# Fitting a helical minibinder to ribosomal protein eL31

A surface crowded with lysine and arginine poses an awkward problem for a binder. These side chains are flexible and well solvated, and their charged tips are costly to bury without a partner. At this site on large ribosomal subunit protein eL31, they surrounded a small nonpolar patch containing a tryptophan.

Target sequence: MAPAKKGGEKKKGRSAINEVVTREYTINIHKRIHGVGFKKRAPRALKEIRKFAMKEMGTPDVRIDTRLNKAVWAKGIRNVPYRIRVRLSRKRNEDEDSPNKLYTLVTYVPVTTFKGLQTVNVDEN

Starting 66-residue minibinder: SEEELRRLIRIRRRMVRVLRGFRRDIRENPGGEELEENQELAEITEQNIRGQAQMIREEAERIAQQ

Modelled complex:
Amino acid sequence: MAPAKKGGEKKKGRSAINEVVTREYTINIHKRIHGVGFKKRAPRALKEIRKFAMKEMGTPDVRIDTRLNKAVWAKGIRNVPYRIRVRLSRKRNEDEDSPNKLYTLVTYVPVTTFKGLQTVNVDEN
Amino acid sequence: SEEELRRLIRIRRRMVRVLRGFRRDIRENPGGEELEENQELAEITEQNIRGQAQMIREEAERIAQQ
């Protein structure tokens, strides 16, 4: 009747959700804050970066490095960067009282050009 | 450096100005369609200010230890 084969043998999503991993991404901020009023752009940009990190790394606990915070706000209220290069690092939470064993740290990667930059894994020896 | 410290303080003042605007909008428009968003963005801006304040403290310490 039904096929004998189990279609779900391979799990959806990430097989390494509990692993420490670091990846670099380029985030298109301009697209994510299209239509947002000038006064809301910088804090909305940081909201969108946090949402991106939660989606890509699968952790609800996302912490924005202060250098990234500075980069988003640096050019004034109106001039949020169009694109930003970030490093997402999923790390073990050392706080025993935390409900989450893992968190994601989002750090700023300064670049002079975005040409040829793709999503890459970063080896954190 | 003292130049970096001044830059960090300027950025924090910008964040504070933005936060005051959100708080004013919340106070003046408690039934407005944007209330929930303004509350959320105010919270995000407060978090950003705390991070910026930490960076300012660290830079001030670095200068004092030169």

All structures and binding outcomes described here were computed rather than measured.

The binder reached the site with two helices. Each candidate was made from, and compared with, the current lead, which at first was the starting design.

## 1. Positions 4 and 11

With arginine in place of Glu4 and leucine in place of Ile11, the binder was predicted to bind far less tightly. On the first helix, Glu4 had formed a salt bridge with target Lys70, and Ile11 had rested against target Ala74. Arginine probably turned attraction into repulsion, but no reliable bound structure emerged to show it.

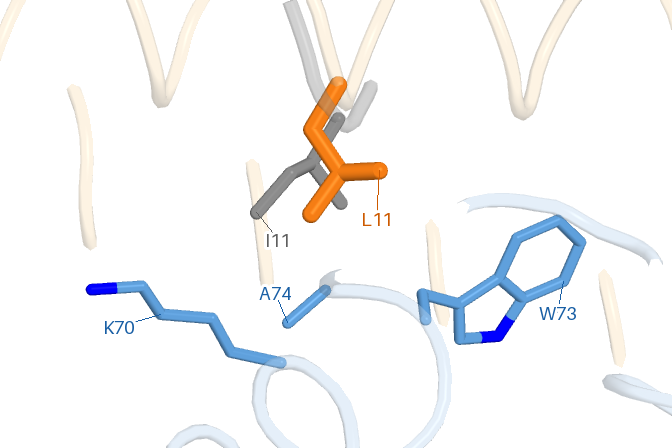
Leucine in place of Ile11 near target Lys70, Trp73 and Ala74, with the old side chain gray, the new one orange and target residues blue. These views use one predicted model apiece and draw its polar contacts as dashes; the discussion ignores those that don't recur across predictions.

## 2. Positions 11, 22 and 52

Edited to carry serine in place of Ile11, aspartate in place of Phe22 and tryptophan in place of Gln52, the binder was expected to bind much less strongly. Phe22 had lain against target Lys40 and Pro43, while Gln52 had only grazed target Asn69 and Lys70. The new geometry was uncertain, though exchanging nonpolar side chains for small polar ones plausibly sacrificed packing.

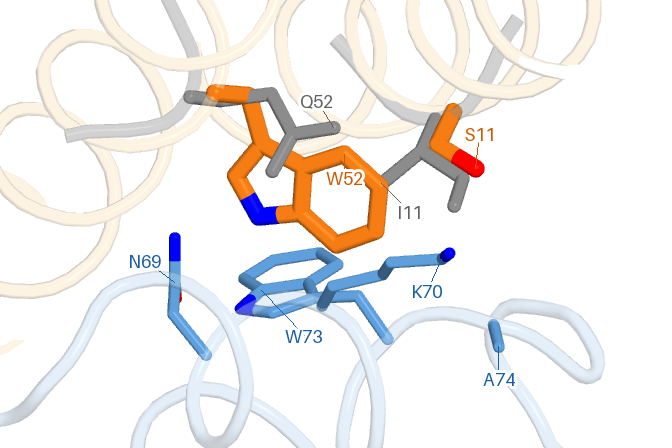
Tryptophan in place of Gln52 and serine in place of Ile11, overlaid on the lead's pose near target Asn69, Lys70, Trp73 and Ala74.

## 3. Positions 34, 44 and 45

With tryptophan in place of both Glu34 and Ile44, and valine in place of Thr45, the candidate was modelled as a far inferior binder. On the second helix, Glu34 had paired with target Lys40, Ile44 had fitted against target Pro43 and Lys47, and Thr45 had touched target Trp73. The candidate could not be placed dependably, so lost charge and excess bulk remained only possible causes.

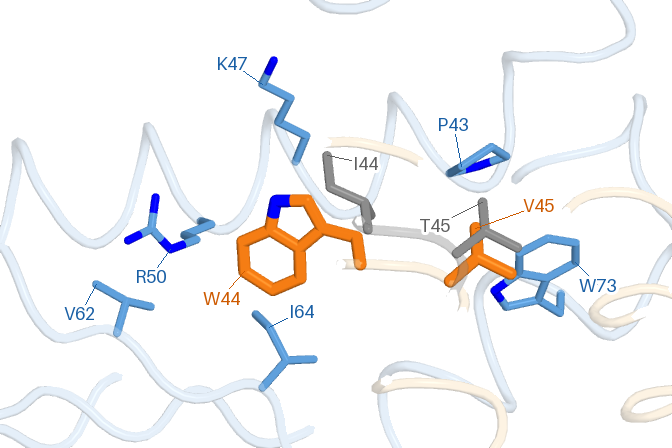
Tryptophan in place of Ile44 and valine in place of Thr45, near target Pro43, Lys47, Arg50 and Trp73.

## 4. Positions 14, 37 and 41

When it came to glutamine in place of both Arg14 and Glu37, with phenylalanine in place of Leu41, predicted binding got much worse. Arg14 had hydrogen-bonded to the backbone of target Trp73, Glu37 had bridged target Lys40 and Arg44, and Leu41 had leaned on target Lys40 and Pro43. The new contacts were unresolved, but neutral glutamine could not have preserved those salt bridges.

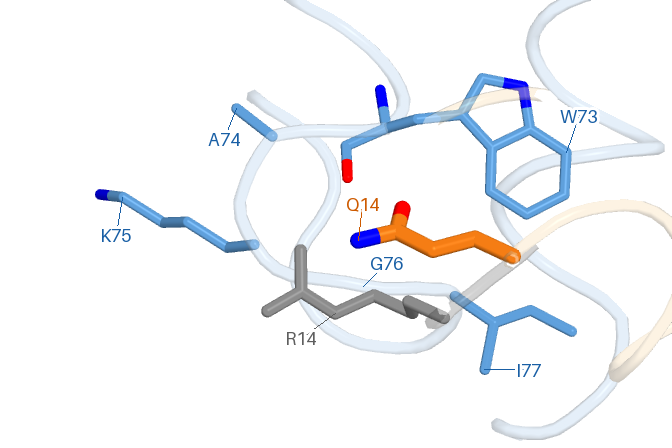
Glutamine in place of Arg14, beside target Trp73 through Ile77.

## 5. Positions 15, 22 and 40

With arginine in place of Met15, tyrosine in place of Phe22 and aspartate in place of Glu40, computed affinity fell sharply. Met15 had touched target Trp73, while Glu40 had offered target Lys47 both packing and a salt bridge. No trustworthy complex resulted. Arginine may have been repelled by the basic surface, or the shorter acid may have lacked reach.

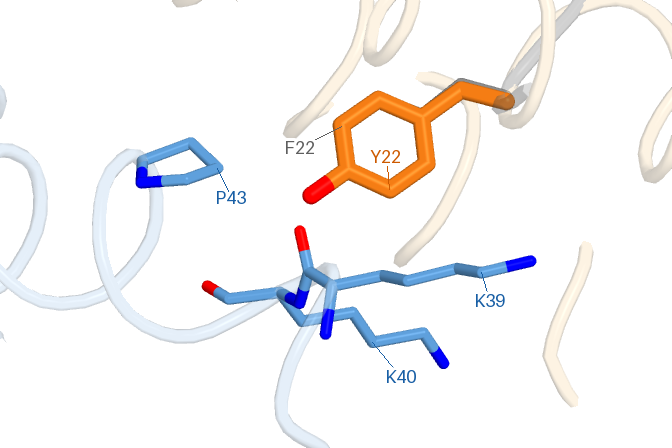
Tyrosine in place of Phe22, overlaid on the lead's pose near target Lys39, Lys40 and Pro43.

## 6. Positions 22, 37 and 45

The prediction for leucine in place of Phe22, glycine in place of Glu37 and aspartate in place of Thr45 was severely impaired binding. The binder's placement was unclear. Glycine removed an acid and may have loosened the helix, while aspartate put a charge where threonine had met target Trp73.

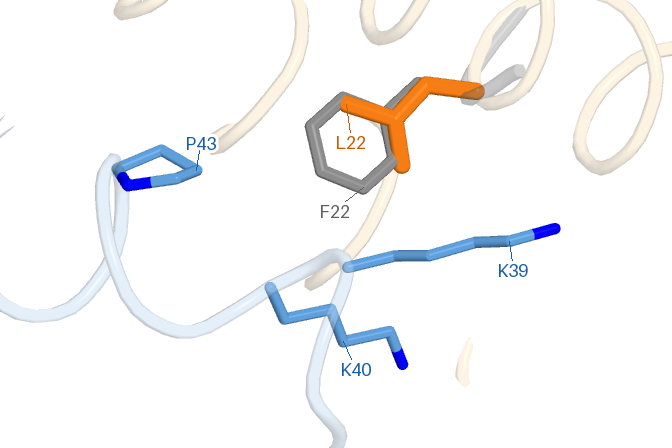
Leucine in place of Phe22, superimposed on the lead's pose near target Lys39, Lys40 and Pro43.

## 7. Positions 4, 40 and 41

Given lysine in place of both Glu4 and Leu41, and aspartate in place of Glu40, the binder was predicted to hold the target far less tightly. Both new lysines occupied positions that had faced target lysines, Lys70 and Lys40 respectively. Repulsion was a reasonable inference, although no convincing bound arrangement was found.

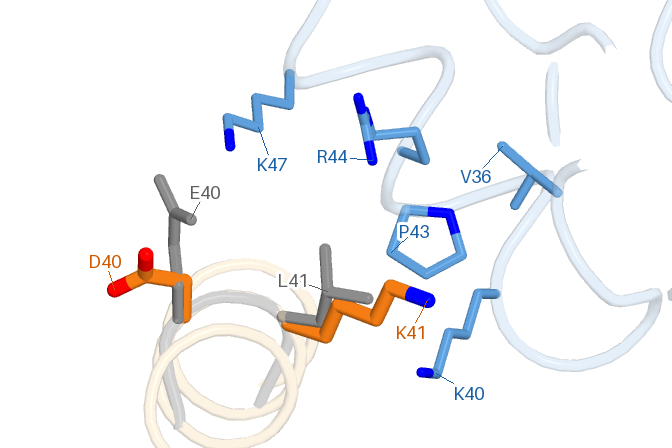
Lysine in place of Leu41 and aspartate in place of Glu40, overlaid on the lead's pose near target Lys40, Pro43, Arg44 and Lys47.

## 8. Positions 11 and 44

Edited with valine in place of Ile11 and phenylalanine in place of Ile44, the binder was expected to bind much less strongly. Both positions stayed hydrophobic, yet the candidate had no well-defined placement. Shape presumably mattered against target Ala74, against target Pro43 and Lys47, or in both places.

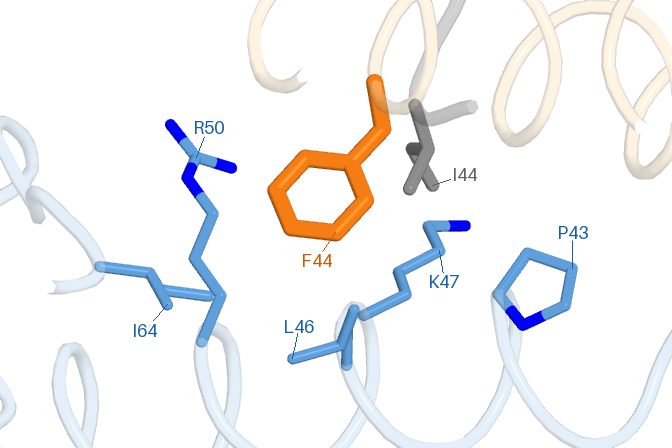
Phenylalanine in place of Ile44, near target Pro43, Leu46, Lys47 and Arg50.

## 9. Positions 11, 40 and 48

With tryptophan in place of Ile11 and glutamine in place of both Glu40 and Asn48, the candidate was a far poorer binder in the predictions. Trp11 lay against target Asn69 and Lys70 instead of Ala74, Gln40 made a hydrogen bond rather than a salt bridge to target Lys47, and Gln48 touched target Ile64 and Asn69 without the earlier backbone hydrogen bond.

Binder Leu8 also lost contact with target Lys70, suggesting that the large indole had disturbed the fit. Gains elsewhere, including a hydrogen bond from binder Asn38 to target Lys40, evidently did not compensate.

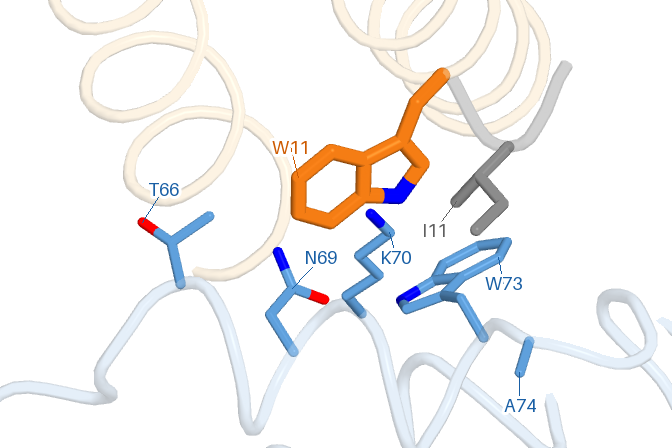
Tryptophan in place of Ile11, near target Asn69, Lys70, Trp73 and Ala74.

## 10. Positions 37 and 55

As for serine in place of Glu37 and alanine in place of Met55, computed binding got far worse. Met55 had stretched across target Thr66, Arg67 and Lys70. Shortening both side chains probably gave up that packing along with the salt bridges of Glu37, though the complex was too uncertain to tell. The starting design remained the current lead.

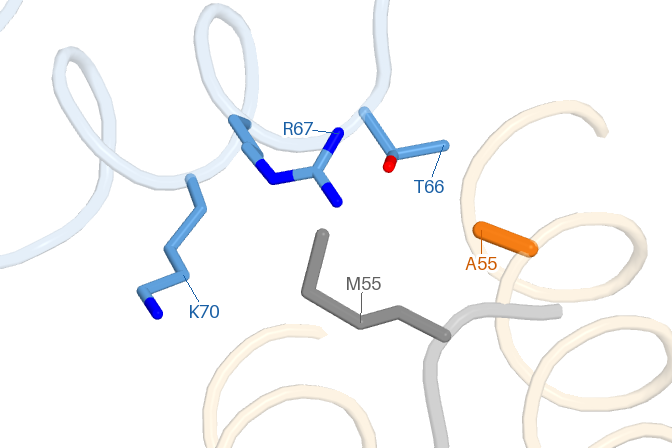
Alanine in place of Met55, near target Thr66, Arg67 and Lys70.

## 11. Positions 7 and 14

With histidine in place of Arg7 and tryptophan in place of Arg14, predicted affinity rose. Arg7 had stood close to the like charge of target Lys70, whereas the largely neutral histidine only brushed that residue and target Ala74. Trp14 gave up arginine's hydrogen bond to the Trp73 backbone of the target and settled on the target loop at Lys75 and Gly76. Binder Asn48 gained a hydrogen bond to target Trp73 and lost its backbone bond to target Asn69.

Reduced repulsion and a broad ring against the loop could each have helped. Both replacements were carried forward in the new lead.

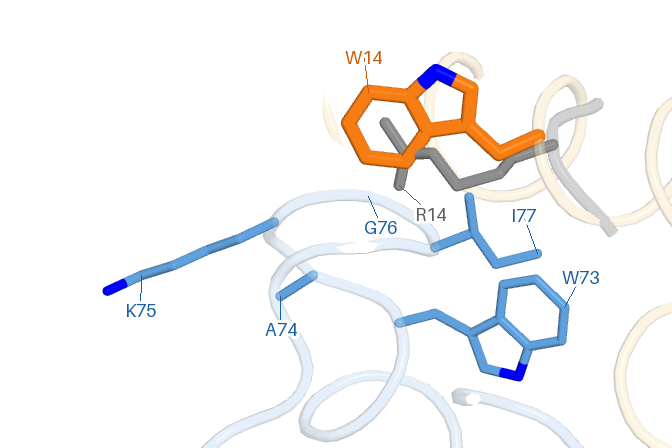
Tryptophan in place of Arg14, beside target Trp73 through Ile77.

## 12. Positions 15, 47 and 48

The prediction for glutamine in place of Met15, glutamate in place of Gln47 and serine in place of Asn48 was improved binding. Gln15 preserved the packing against target Trp73. Gln47 had lacked a steady partner, but Glu47 formed a salt bridge with target Arg50. Ser48 kept hydrogen bonds to target Asn69 and Trp73, regained the backbone bond to Asn69 and shifted its packing to Trp73.

The added charge pair and a snugger small polar residue were both plausible contributors. This candidate became the current lead.

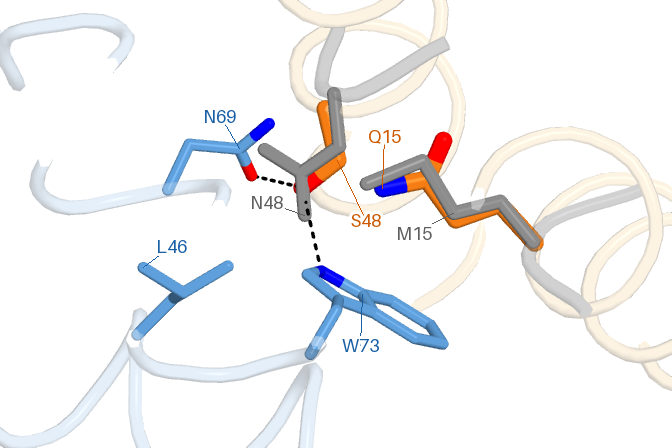
Serine in place of Asn48 and glutamine in place of Met15, near target Leu46, Asn69 and Trp73.

## 13. Positions 25, 28 and 55

Given glutamate in place of Asp25, aspartate in place of Glu28 and leucine in place of Met55, the binder was predicted to bind about as tightly as the current lead. Neither acidic position engaged the target steadily before or after, and leucine reproduced methionine's contacts with target Thr66 and Lys70. The replacements were not kept.

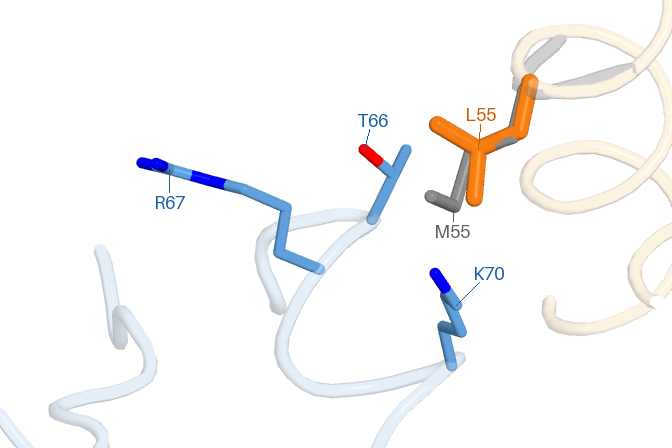
Leucine in place of Met55, near target Thr66, Arg67 and Lys70.

## 14. Positions 14, 25 and 41

Edited to carry aspartate in place of Trp14, glutamate in place of Asp25 and glutamine in place of Leu41, the binder was expected to bind less strongly. Trp14 had covered target Lys75, Gly76 and Ile77 in the lead, but aspartate reached only Ile77. Gln41 retained target Pro43 and lost Lys40. Glu25 gained a salt bridge to target Lys40 while binder Glu37 lost its own, so the extra acids apparently did little to offset the lost packing. The lead stood.

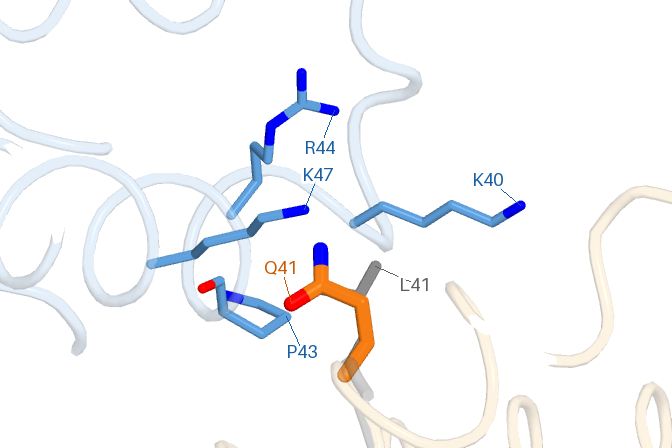
Glutamine in place of Leu41, near target Lys40, Pro43, Arg44 and Lys47.

## 15. Positions 25, 51 and 55

With glutamate in place of Asp25, alanine in place of Gly51 and leucine in place of Met55, the candidate was modelled as a roughly equivalent binder. Gly51 had scarcely reached target Thr66, whereas alanine nestled against Thr66 and Asn69. Leu55 added contact with target Arg67, and Glu25 found no steady partner. The additional contacts brought no clear benefit, and the lead was unchanged.

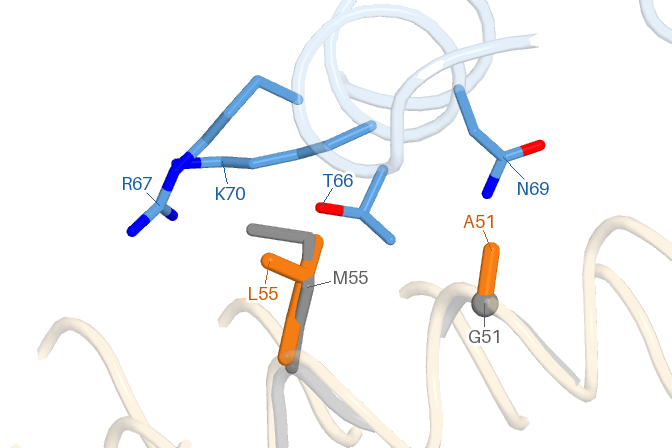
Leucine in place of Met55 and alanine in place of Gly51, near target Thr66, Arg67, Asn69 and Lys70.

## 16. Positions 34, 51 and 52

When it came to aspartate in place of Glu34, alanine in place of Gly51 and asparagine in place of Gln52, predicted binding got better. Ala51 again met target Thr66 and Asn69. Asp34 only skimmed target Lys40, giving up a salt bridge, and Asn52 kept a faint contact with target Asn69 but none with Lys70.

These contacts did not fully explain the gain, since Ala51 had brought no clear advantage in candidate 15. All three replacements were kept.

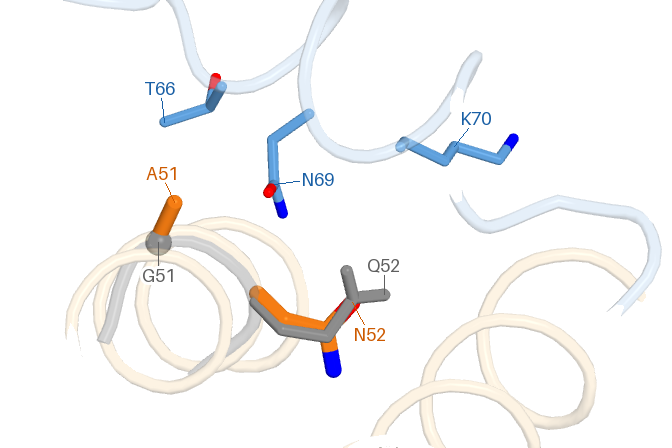
Alanine in place of Gly51 and asparagine in place of Gln52, near target Thr66, Asn69 and Lys70.

## What the target asked of a binder

The best design was candidate 16, which also carried the replacements from candidates 11 and 12. It was predicted to bind far better than the starting design, through a confidently modelled interface.

Final sequence: SEEELRHLIRIRRWQVRVLRGFRRDIRENPGGEDLEENQELAEITEESIRANAQMIREEAERIAQQ

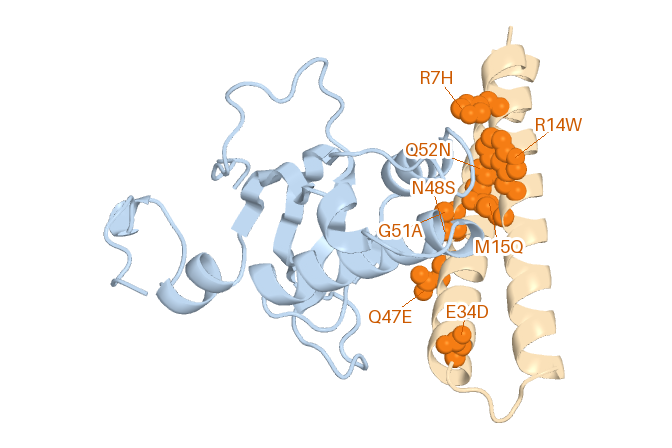
The final complex, with the target pale blue, the binder pale orange and side chains that differ from the start as orange spheres.

The predictions favored binder glutamates facing the target's positive charges: Glu4 for Lys70, Glu37 for Lys40 and Arg44, Glu40 for Lys47, and Glu47 for Arg50. The salt bridge from binder position 34 appeared dispensable.

They also favored closely fitted packing. Binder Ile11, Gln15, Val18 and Thr45 surrounded target Trp73, with the small Ser48 supplying hydrogen bonds, while binder Phe22, Leu41 and Ile44 gathered around target Pro43. Toward the edges, the preferred design had histidine at 7 against target Ala74, leucine at 8 against target Lys70, an aromatic ring at 14 on the target loop, and alanine at 51 and methionine at 55 beside target Thr66. Leucine served about equally at 55.

The predictions disfavored candidates that added positive charge, removed or shortened the glutamates at 37 and 40, or altered Ile11, Phe22, Leu41, Ile44 or Thr45, even conservatively. Because replacements always came in groups, these warnings applied more firmly to the combinations than to any single residue.